# A VHH on a DUF3024 domain, one mutant at a time

## The surface the binder covers

The target is a DUF3024 domain-containing protein from the Terrabacteria group. The binder is a nanobody (VHH) that lies across neighboring strands, the loops beside them, parts of the helices and the chain's C-terminal end. This surface mixes exposed aromatic rings, several arginines and a few acidic residues. The structures and the comparisons of binding in this document are all computed predictions; none of them is a laboratory measurement.

Target sequence: MAAVRDLDLARIRAYCAQRLPAQHRGEARVEATVRGRSVTIFDCRPPWQANLTEWSRVPVAQLRFDLVEERWTLYWADRNSRWHLYDDIEPGTVTELLAEIDRDPINIFWG

Starting design: QVQLQESGGGLVQAGGSLRLTCALSERIDNLREVGWFRQPPGKEREFVASLLPFNGITHYTDSVKGRFTISRDNAENTLYLQMNSLKTEDTAVYYCAARRSRLKTPGEPDDYWGQGTQVTVSS

Predicted starting complex, target first:
Amino acid sequence: MAAVRDLDLARIRAYCAQRLPAQHRGEARVEATVRGRSVTIFDCRPPWQANLTEWSRVPVAQLRFDLVEERWTLYWADRNSRWHLYDDIEPGTVTELLAEIDRDPINIFWG
Amino acid sequence: QVQLQESGGGLVQAGGSLRLTCALSERIDNLREVGWFRQPPGKEREFVASLLPFNGITHYTDSVKGRFTISRDNAENTLYLQMNSLKTEDTAVYYCAARRSRLKTPGEPDDYWGQGTQVTVSS
Repeated sequence: MAAVRDLDLARIRAYCAQRLPAQHRGEARVEATVRGRSVTIFDCRPPWQANLTEWSRVPVAQLRFDLVEERWTLYWADRNSRWHLYDDIEPGTVTELLAEIDRDPINIFWG
Repeated sequence: QVQLQESGGGLVQAGGSLRLTCALSERIDNLREVGWFRQPPGKEREFVASLLPFNGITHYTDSVKGRFTISRDNAENTLYLQMNSLKTEDTAVYYCAARRSRLKTPGEPDDYWGQGTQVTVSS
């Protein structure tokens, strides 16, 4: 069974790249990590301690591809790092789910 | 804006203990990162400790590891720094700091600071 399709991943990564204007890339980044058929979007910040190099990564959203239905589902992270189904939108395309994440109508992704 | 107010500073003998308190105007669970910095006399502000509310992970500068503990009380919306086995080198103004979770617009500050509280450790 194939991993995440290249076009879908490219769309997710394009959204992450466009989320922050280029002038803020030293202060924060939005990144996507693929694991199996899941893609997780992270809010990444540089360490407060200057001699450290590892940025912190806080999950914002997770998109999961269902092989049977051939649709993406959207999940949100609670304060205990647990994923919950975002049921305000039906499973669908990457493009539809990214628009919902960006619109953030209930302020749970970007706040 | 996040408002932060420190308290609990003072004069203490070397080997002693103090607990610093920071009252925050926002829920700690809504913040990206909270922490403590300090500015020793004649020196630049330096990192002491931080806590990620998301998963509870903490970081400490090497000179305070094993002696200082960062913690929080979500019900009181308060951040703490427990400082044990204090040394004269710990003398500084201590600042509470917060970093917001939102990545909204260019030019908005991500980091917020309190006014500071003086800690003086006598030999």

Residues are numbered sequentially along each chain, not by an antibody scheme. The target's W48 is a central landmark: in the starting model, the binder's E33, F37, F47, S50, A97, R99 and D111 all touch it. Around it lie the target's R45 and D43, a strand stretch with S56, V58 and P59, the arginine R79, and the tail from N107 to G111. The starting design is the first reference, and each mutant is compared with the reference of the moment.

## R32→Q

Q: R32 sits in CDR1 of the binder. What does the substitution R32→Q do?

A: It comes out behind in the prediction, so the reference stays. R32 forms a salt bridge with the target's D43, hydrogen-bonds to S56 and to the backbone of D43 and S56, and packs against R45 and V58. The mutant's placement is too uncertain to read new contacts. A likely reason is charge: glutamine is polar but neutral, so it cannot keep the salt bridge.

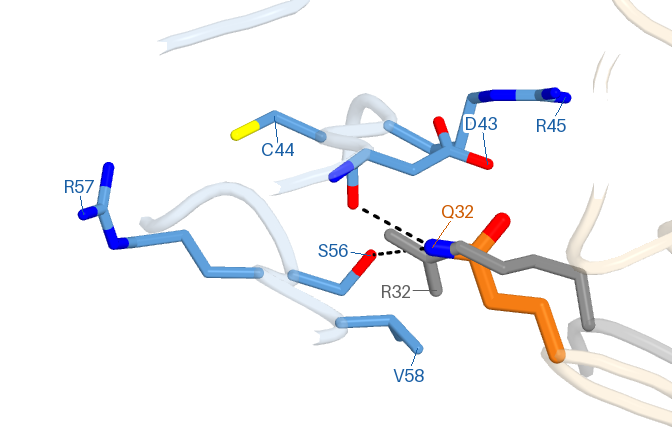
Close-up of R32→Q, with the old side chain in gray, the new one in orange and target residues D43, C44, R45, S56, R57 and V58 in blue. Here and below, any dashes link polar atoms that lie close in one sampled model; the text counts only contacts that most of the models share.

## R32→W with R99→W

Q: This mutant places tryptophan at R32 in CDR1 and at R99 in CDR3. How does the pair compare with the starting design?

A: The pair underperforms in silico, and neither substitution is kept. R32 has the contacts described above, while R99 packs against the target's W48 and hydrogen-bonds to the backbone of P46, despite lying near the like-charged R45. No dependable model shows what the tryptophans touch. Losing two positive charges, one of them paired with D43, may explain the result, but the two effects cannot be separated.

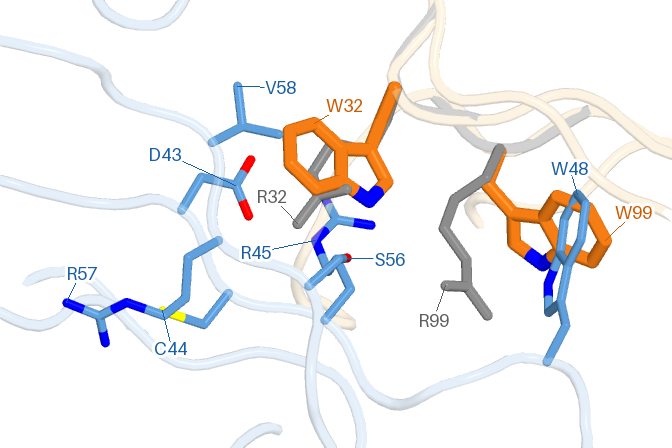
Close-up of R32→W and R99→W, laid onto the earlier design's pose, with target residues D43, C44, R45, W48, S56, R57 and V58.

## D29→W

Q: D29 is another CDR1 residue. What follows when it becomes tryptophan?

A: The modelled interaction is about as strong as before, so the reference is unchanged. D29 packs against the target's R79, and W29 does the same. Elsewhere, R32 gains packing on D43, R102 reaches F109 and the backbone of I108, and R27 no longer sits close to R79. An aromatic ring can rest against an arginine, which may be why so different a side chain is tolerated.

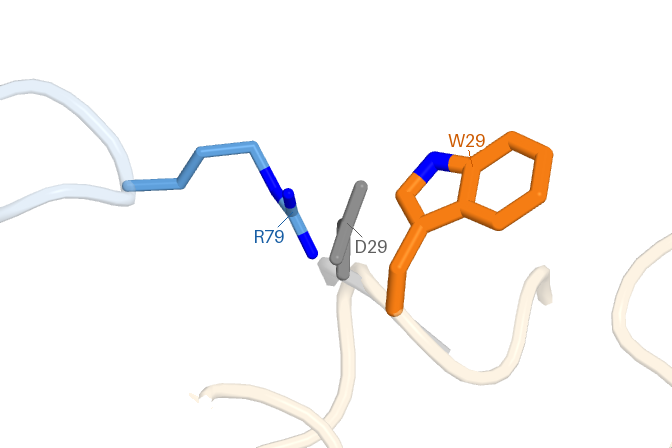
Close-up of D29→W beside target residue R79.

## V34→P with A97→Y

Q: One substitution is in CDR1, V34→P, and the other in CDR3, A97→Y. What does the double mutant do?

A: It is predicted to weaken binding, and the starting design remains the reference. Both original residues face the target's W48: A97 packs against it, and V34 only just reaches it. The model gives no reliable position for the replacements. Tyrosine is much larger than alanine and may not fit beside W48, though the proline could be just as responsible.

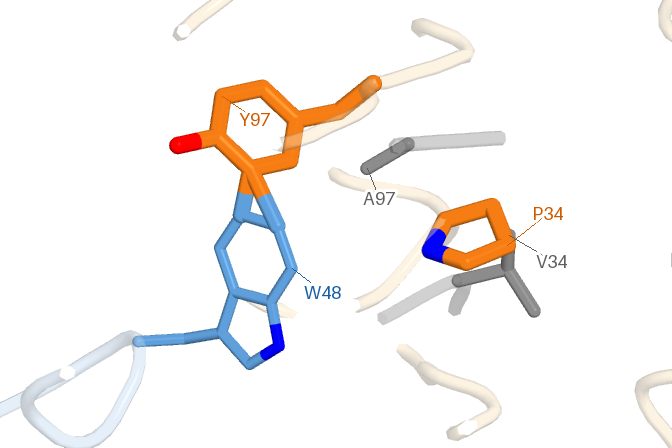
Close-up of V34→P and A97→Y near target residue W48.

## S101→F with P109→L

Q: Both substitutions fall in CDR3, and both bring in a larger nonpolar side chain. How does this mutant fare?

A: It outperforms the starting design in silico and becomes the new reference, carrying F101 and L109 forward. S101 lies only at the edge of D43 and R45, whereas F101 packs against the target's V58 and R79. P109 has no lasting contact, whereas L109 packs against H24 and E27. The binder also shifts: H59 now meets L52, Y60 makes a backbone hydrogen bond to Q49, and D29 leaves R79. Added nonpolar surface is a reasonable explanation, but the pair is tested only together.

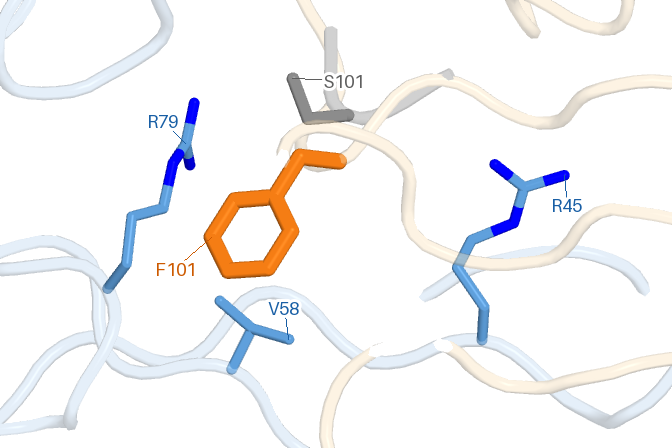
Close-up of S101→F with target residues R45, V58 and R79.

## N30→Q, R32→S, R99→W and F101→D

Q: This mutant changes two CDR1 residues, N30 and R32, and two CDR3 residues, R99 and F101. Where does it land against the new reference?

A: Far behind, according to the prediction, so all four substitutions are dropped. In the reference, R32 pairs with the target's D43, R99 packs on R45 and W48, F101 packs on V58 and R79, and N30 sits at the margin of R79. The mutant has no trustworthy pose. Serine cannot replace arginine's charge opposite D43, which may be part of the loss, but the four effects stay entangled.

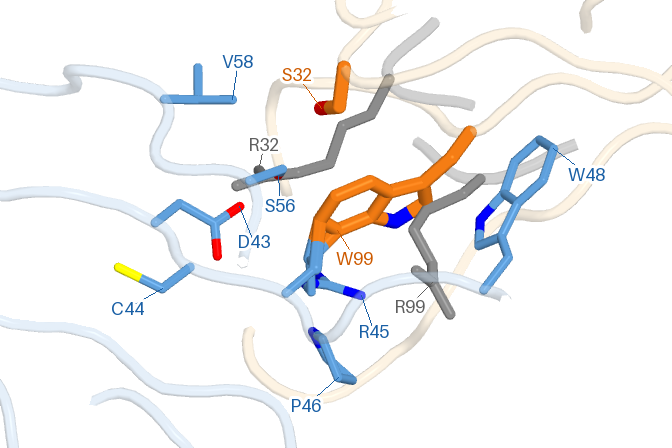
Close-up of R32→S and R99→W with target residues D43, C44, R45, P46, W48, S56 and V58.

## K104→R

Q: K104, in CDR3, changes to the other long, positively charged side chain. What does K104→R do?

A: Very little: the mutant comes out level with the reference in the prediction and is not adopted. Both residues make a backbone hydrogen bond to the target's R19, and both side chains hydrogen-bond to the backbone of G111. The one listed loss is F101's packing on R79. Conserved charge probably accounts for the similar result.

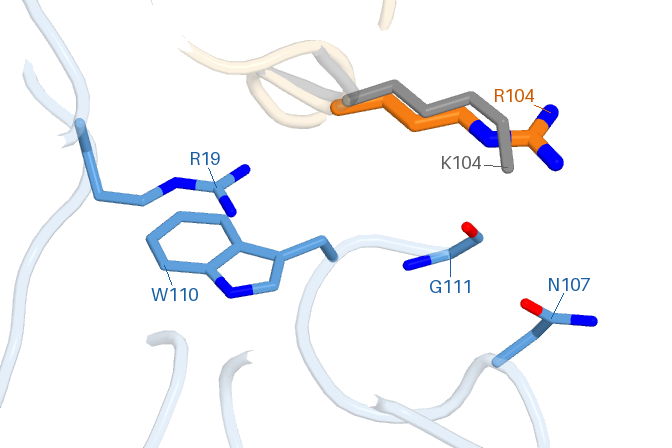
Close-up of K104→R with target residues R19, N107, W110 and G111.

## R102→K

Q: The neighboring CDR3 residue, R102, is given the opposite exchange, arginine to lysine. What changes?

A: This substitution is predicted to strengthen binding, and K102 joins F101 and L109 in the reference. R102 hydrogen-bonds to the backbone of the target's P59, I108 and F109 and packs on V60, F109 and W110, but it also lies near the like-charged R79. K102 keeps W110 and the backbone of F109, adds D43 and V58, and is no longer close to R79. Relief from that repulsion may outweigh the lost hydrogen bonds.

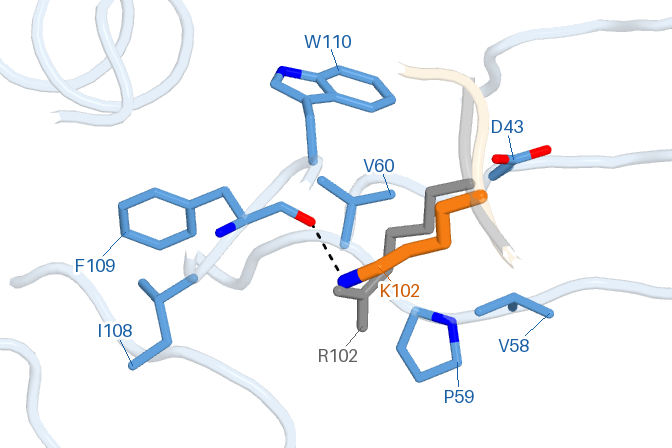
Close-up of R102→K with target residues D43, V58, P59, V60, I108, F109 and W110.

## A97→L

Q: A97 sits at the start of CDR3. What happens when leucine takes its place?

A: The modelled interaction gets much weaker, and alanine stays. Both side chains pack against the target's W48, so the direct contact does not reveal the problem. Around it, E33 loses its hydrogen bond to the backbone of W48, R100 loses one to the backbone of W110, and K102 leaves V58. Leucine's extra bulk may crowd this spot.

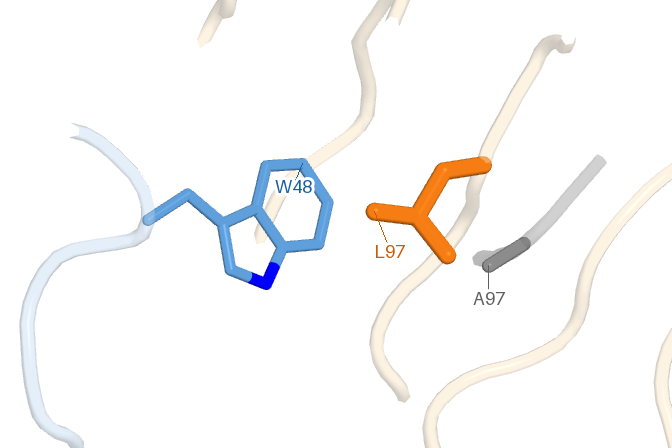
Close-up of A97→L beside target residue W48.

## I57→R

Q: I57 belongs to CDR2. Does a charged side chain there alter the prediction?

A: Hardly: the mutant scarcely differs from the reference, which remains in place. I57 has no steady contact with the target, while R57 forms a salt bridge with the target's E54. At the same time, K104 loses its hydrogen bond to N107. Perhaps the new charge pair is offset by that loss.

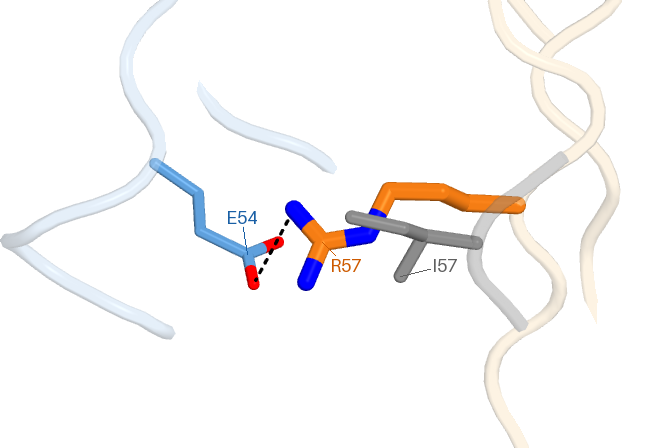
Close-up of I57→R with target residue E54.

## V34→L, G35→A, R100→K and K104→R

Q: Two small changes in CDR1, V34→L and G35→A, are combined with two charge-preserving changes in CDR3, R100→K and K104→R. What is the outcome?

A: This mutant falls far behind the reference in the prediction, and none of its changes is carried forward. L34 remains at the fringe of the target's W48, and A35 now packs there. R100 loses its hydrogen bond to the backbone of W110 and its packing on G111, because K100 finds no steady contact. R104 gives up the hydrogen bonds that K104 makes to R19, N107 and G111. K104→R is neutral alone in an earlier reference, so the other changes, or the combination, probably matter.

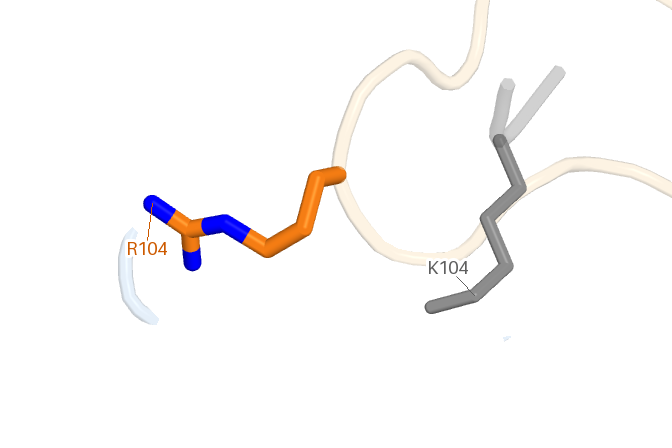
Close-up of K104→R, with the old binder laid onto the new pose and no target residue close enough to be drawn.

## L103→F

Q: L103 lies in the middle of CDR3. What does a larger, aromatic side chain do there?

A: It is predicted to weaken binding by a wide margin, so leucine stays. L103 packs on the target's A28 and D43 and makes a backbone hydrogen bond to D43. F103 keeps all of this and adds L20 and V30. The contacts therefore do not explain the loss; phenylalanine's size may impose a cost they do not show.

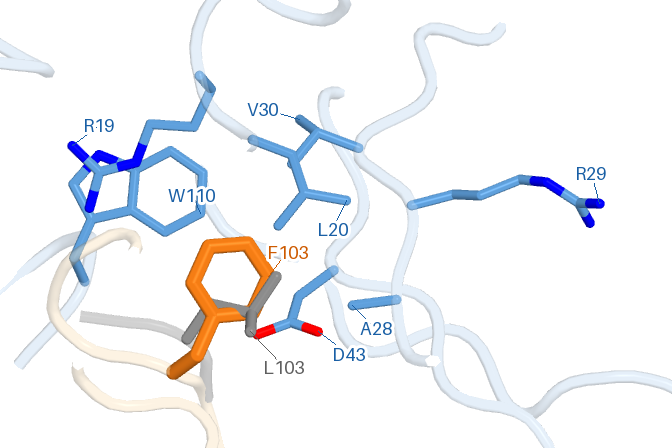
Close-up of L103→F with target residues R19, L20, A28, R29, V30, D43 and W110.

## L31→N, P53→V, L103→V and K104→R

Q: This mutant changes L31 in CDR1, P53 in CDR2, and L103 and K104 in CDR3. How do the four perform together?

A: Together they come out ahead in the prediction, and all four enter the reference. The binder shifts again. R104 now forms a salt bridge with the target's D104, hydrogen-bonds to N107 and packs on W110, while V103 makes a backbone hydrogen bond to R19. N31 just grazes V58, and V53 touches nothing steadily. R32 loses its links to D43, while E33 gains S56 and N30 gains R79. The new charge pair with D104 may contribute, but no single substitution can claim the gain.

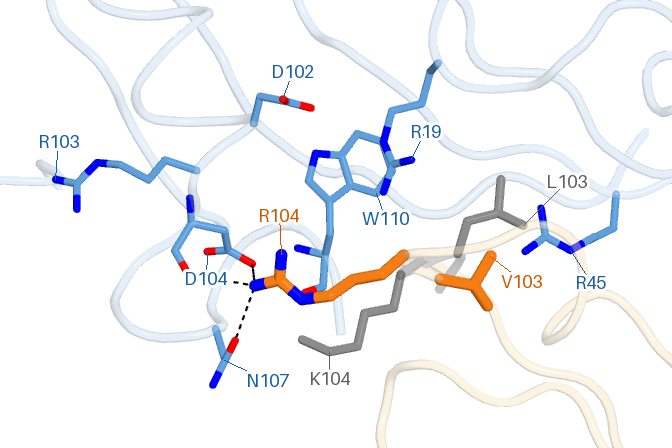
Close-up of L103→V and K104→R with target residues R19, R45, D102, R103, D104, N107 and W110.

## D110→G

Q: D110 is near the end of CDR3. What results from removing its side chain?

A: The modelled interaction gets stronger, and G110 becomes part of the reference. D110 has no steady contact in this pose, and G110 only skirts the target's E27. Next to it, L109 gains packing on E27, while K102 loses its hydrogen bond to the backbone of P59. Taking a negative charge away from the neighborhood of acidic E27 is a plausible benefit.

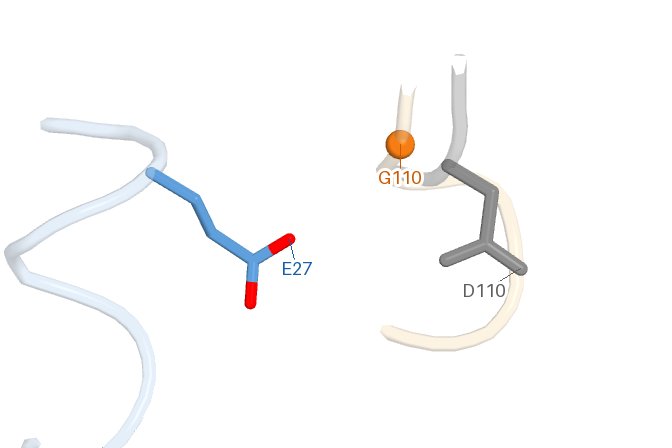
Close-up of D110→G with target residue E27.

## L52→I

Q: L52, in CDR2, is exchanged for a side chain of the same size and similar polarity. Does L52→I matter?

A: Yes, and greatly: the mutant underperforms the reference in silico by a large margin, and leucine is retained. L52 lies at the edge of the target's S56, R57 and V58, while I52 has no steady contact. F54 also loses its packing on V58 and S81, and N30 leaves R79. The different branching of isoleucine may disturb the fit of this loop.

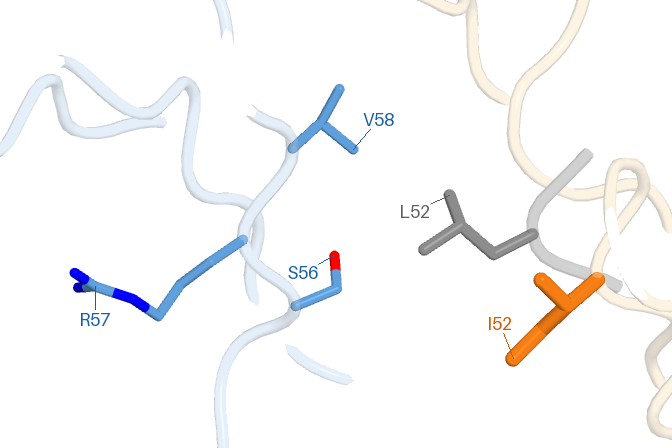
Close-up of L52→I with target residues S56, R57 and V58.

## F54→I

Q: Also in CDR2, F54 is replaced by a smaller, non-aromatic residue. What does F54→I do?

A: It leaves the mutant far behind in the prediction, and F54 stays in the reference. The phenylalanine packs on the target's V58, P59 and S81, whereas I54 only reaches the edge of S81. N30 also loses R79. Isoleucine is nonpolar too, so the likely shortfall is the size and reach of the aromatic ring.

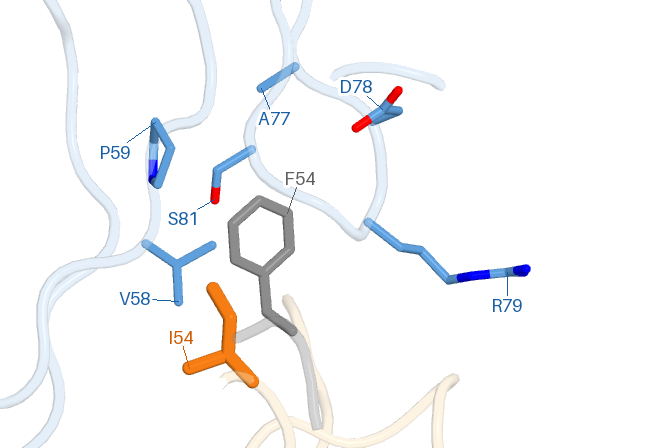
Close-up of F54→I with target residues V58, P59, A77, D78, R79 and S81.

## A97→V

Q: A97 is tested once more, now with valine. How does A97→V compare?

A: It is close to a tie in the prediction, and alanine is kept. Both residues pack on the target's W48, and no other contact is listed as changing. Valine is only modestly larger than alanine, which may be why this site accepts it.

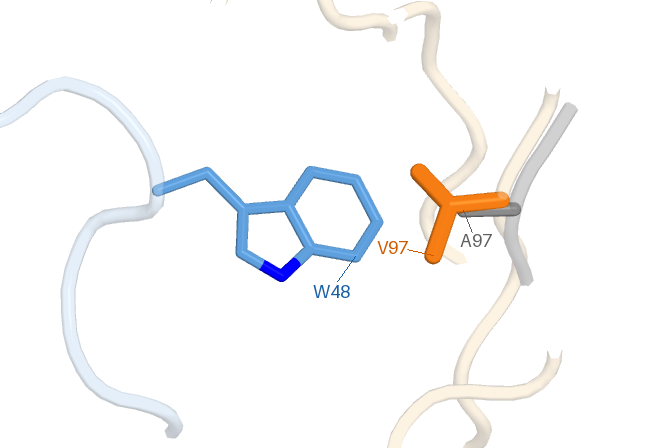
Close-up of A97→V beside target residue W48.

## The best design overall

The last reference is the best design overall, and it is predicted to bind far more strongly than the starting design. It carries L31→N, P53→V, S101→F, R102→K, L103→V, K104→R, P109→L and D110→G, and its modelled interface is confident.

Final design: QVQLQESGGGLVQAGGSLRLTCALSERIDNNREVGWFRQPPGKEREFVASLLVFNGITHYTDSVKGRFTISRDNAENTLYLQMNSLKTEDTAVYYCAARRFKVRTPGELGDYWGQGTQVTVSS

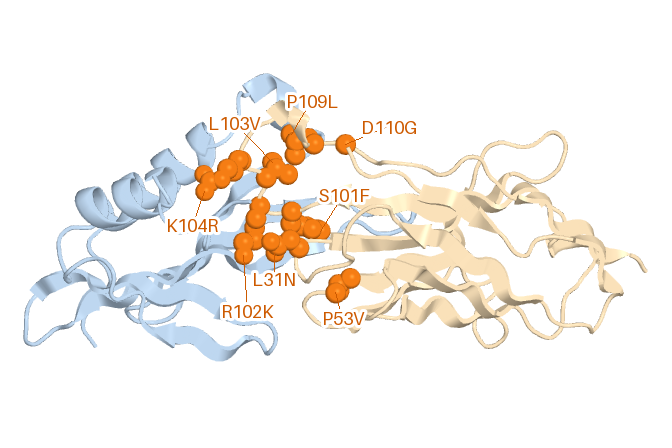
The whole final complex, with the target in pale blue, the binder in pale orange and the side chains that differ from the start shown as orange spheres.

## What this target wants from a binder

The predictions favor a close, well-sized fit around the target's W48. In the final model E33, F37, F47, S50, A97, R99 and D111 all pack there. Position 97 should stay small: valine is tolerated, leucine is costly, and tyrosine fails alongside another change.

In CDR2, the predictions favor phenylalanine at 54, spread over V58, P59 and S81, and leucine at 52. Isoleucine is a poor substitute at either position.

In CDR3, nonpolar residues at 101 and 109 look favorable; F101 covers D43 to R45, S56 and V58, while L109 meets H24, E27 and A28. They are tested only as a pair. Lysine is preferred over arginine at 102, and glycine over aspartate at 110. At 103, phenylalanine is disfavored, while valine arrives only within a successful group. Arginine at 104 is neutral alone but pairs with D104 in the final pose, so its value seems to depend on context.

R32 needs more caution. Replacing it with glutamine hurts in the starting pose, yet the final model lists no contact for it. R99 does keep its contacts with R45, W48 and P46, but it is changed only alongside other residues. The predictions advise against excess bulk at 97 and 103, a shortened side chain at 54, and negative charge near E27.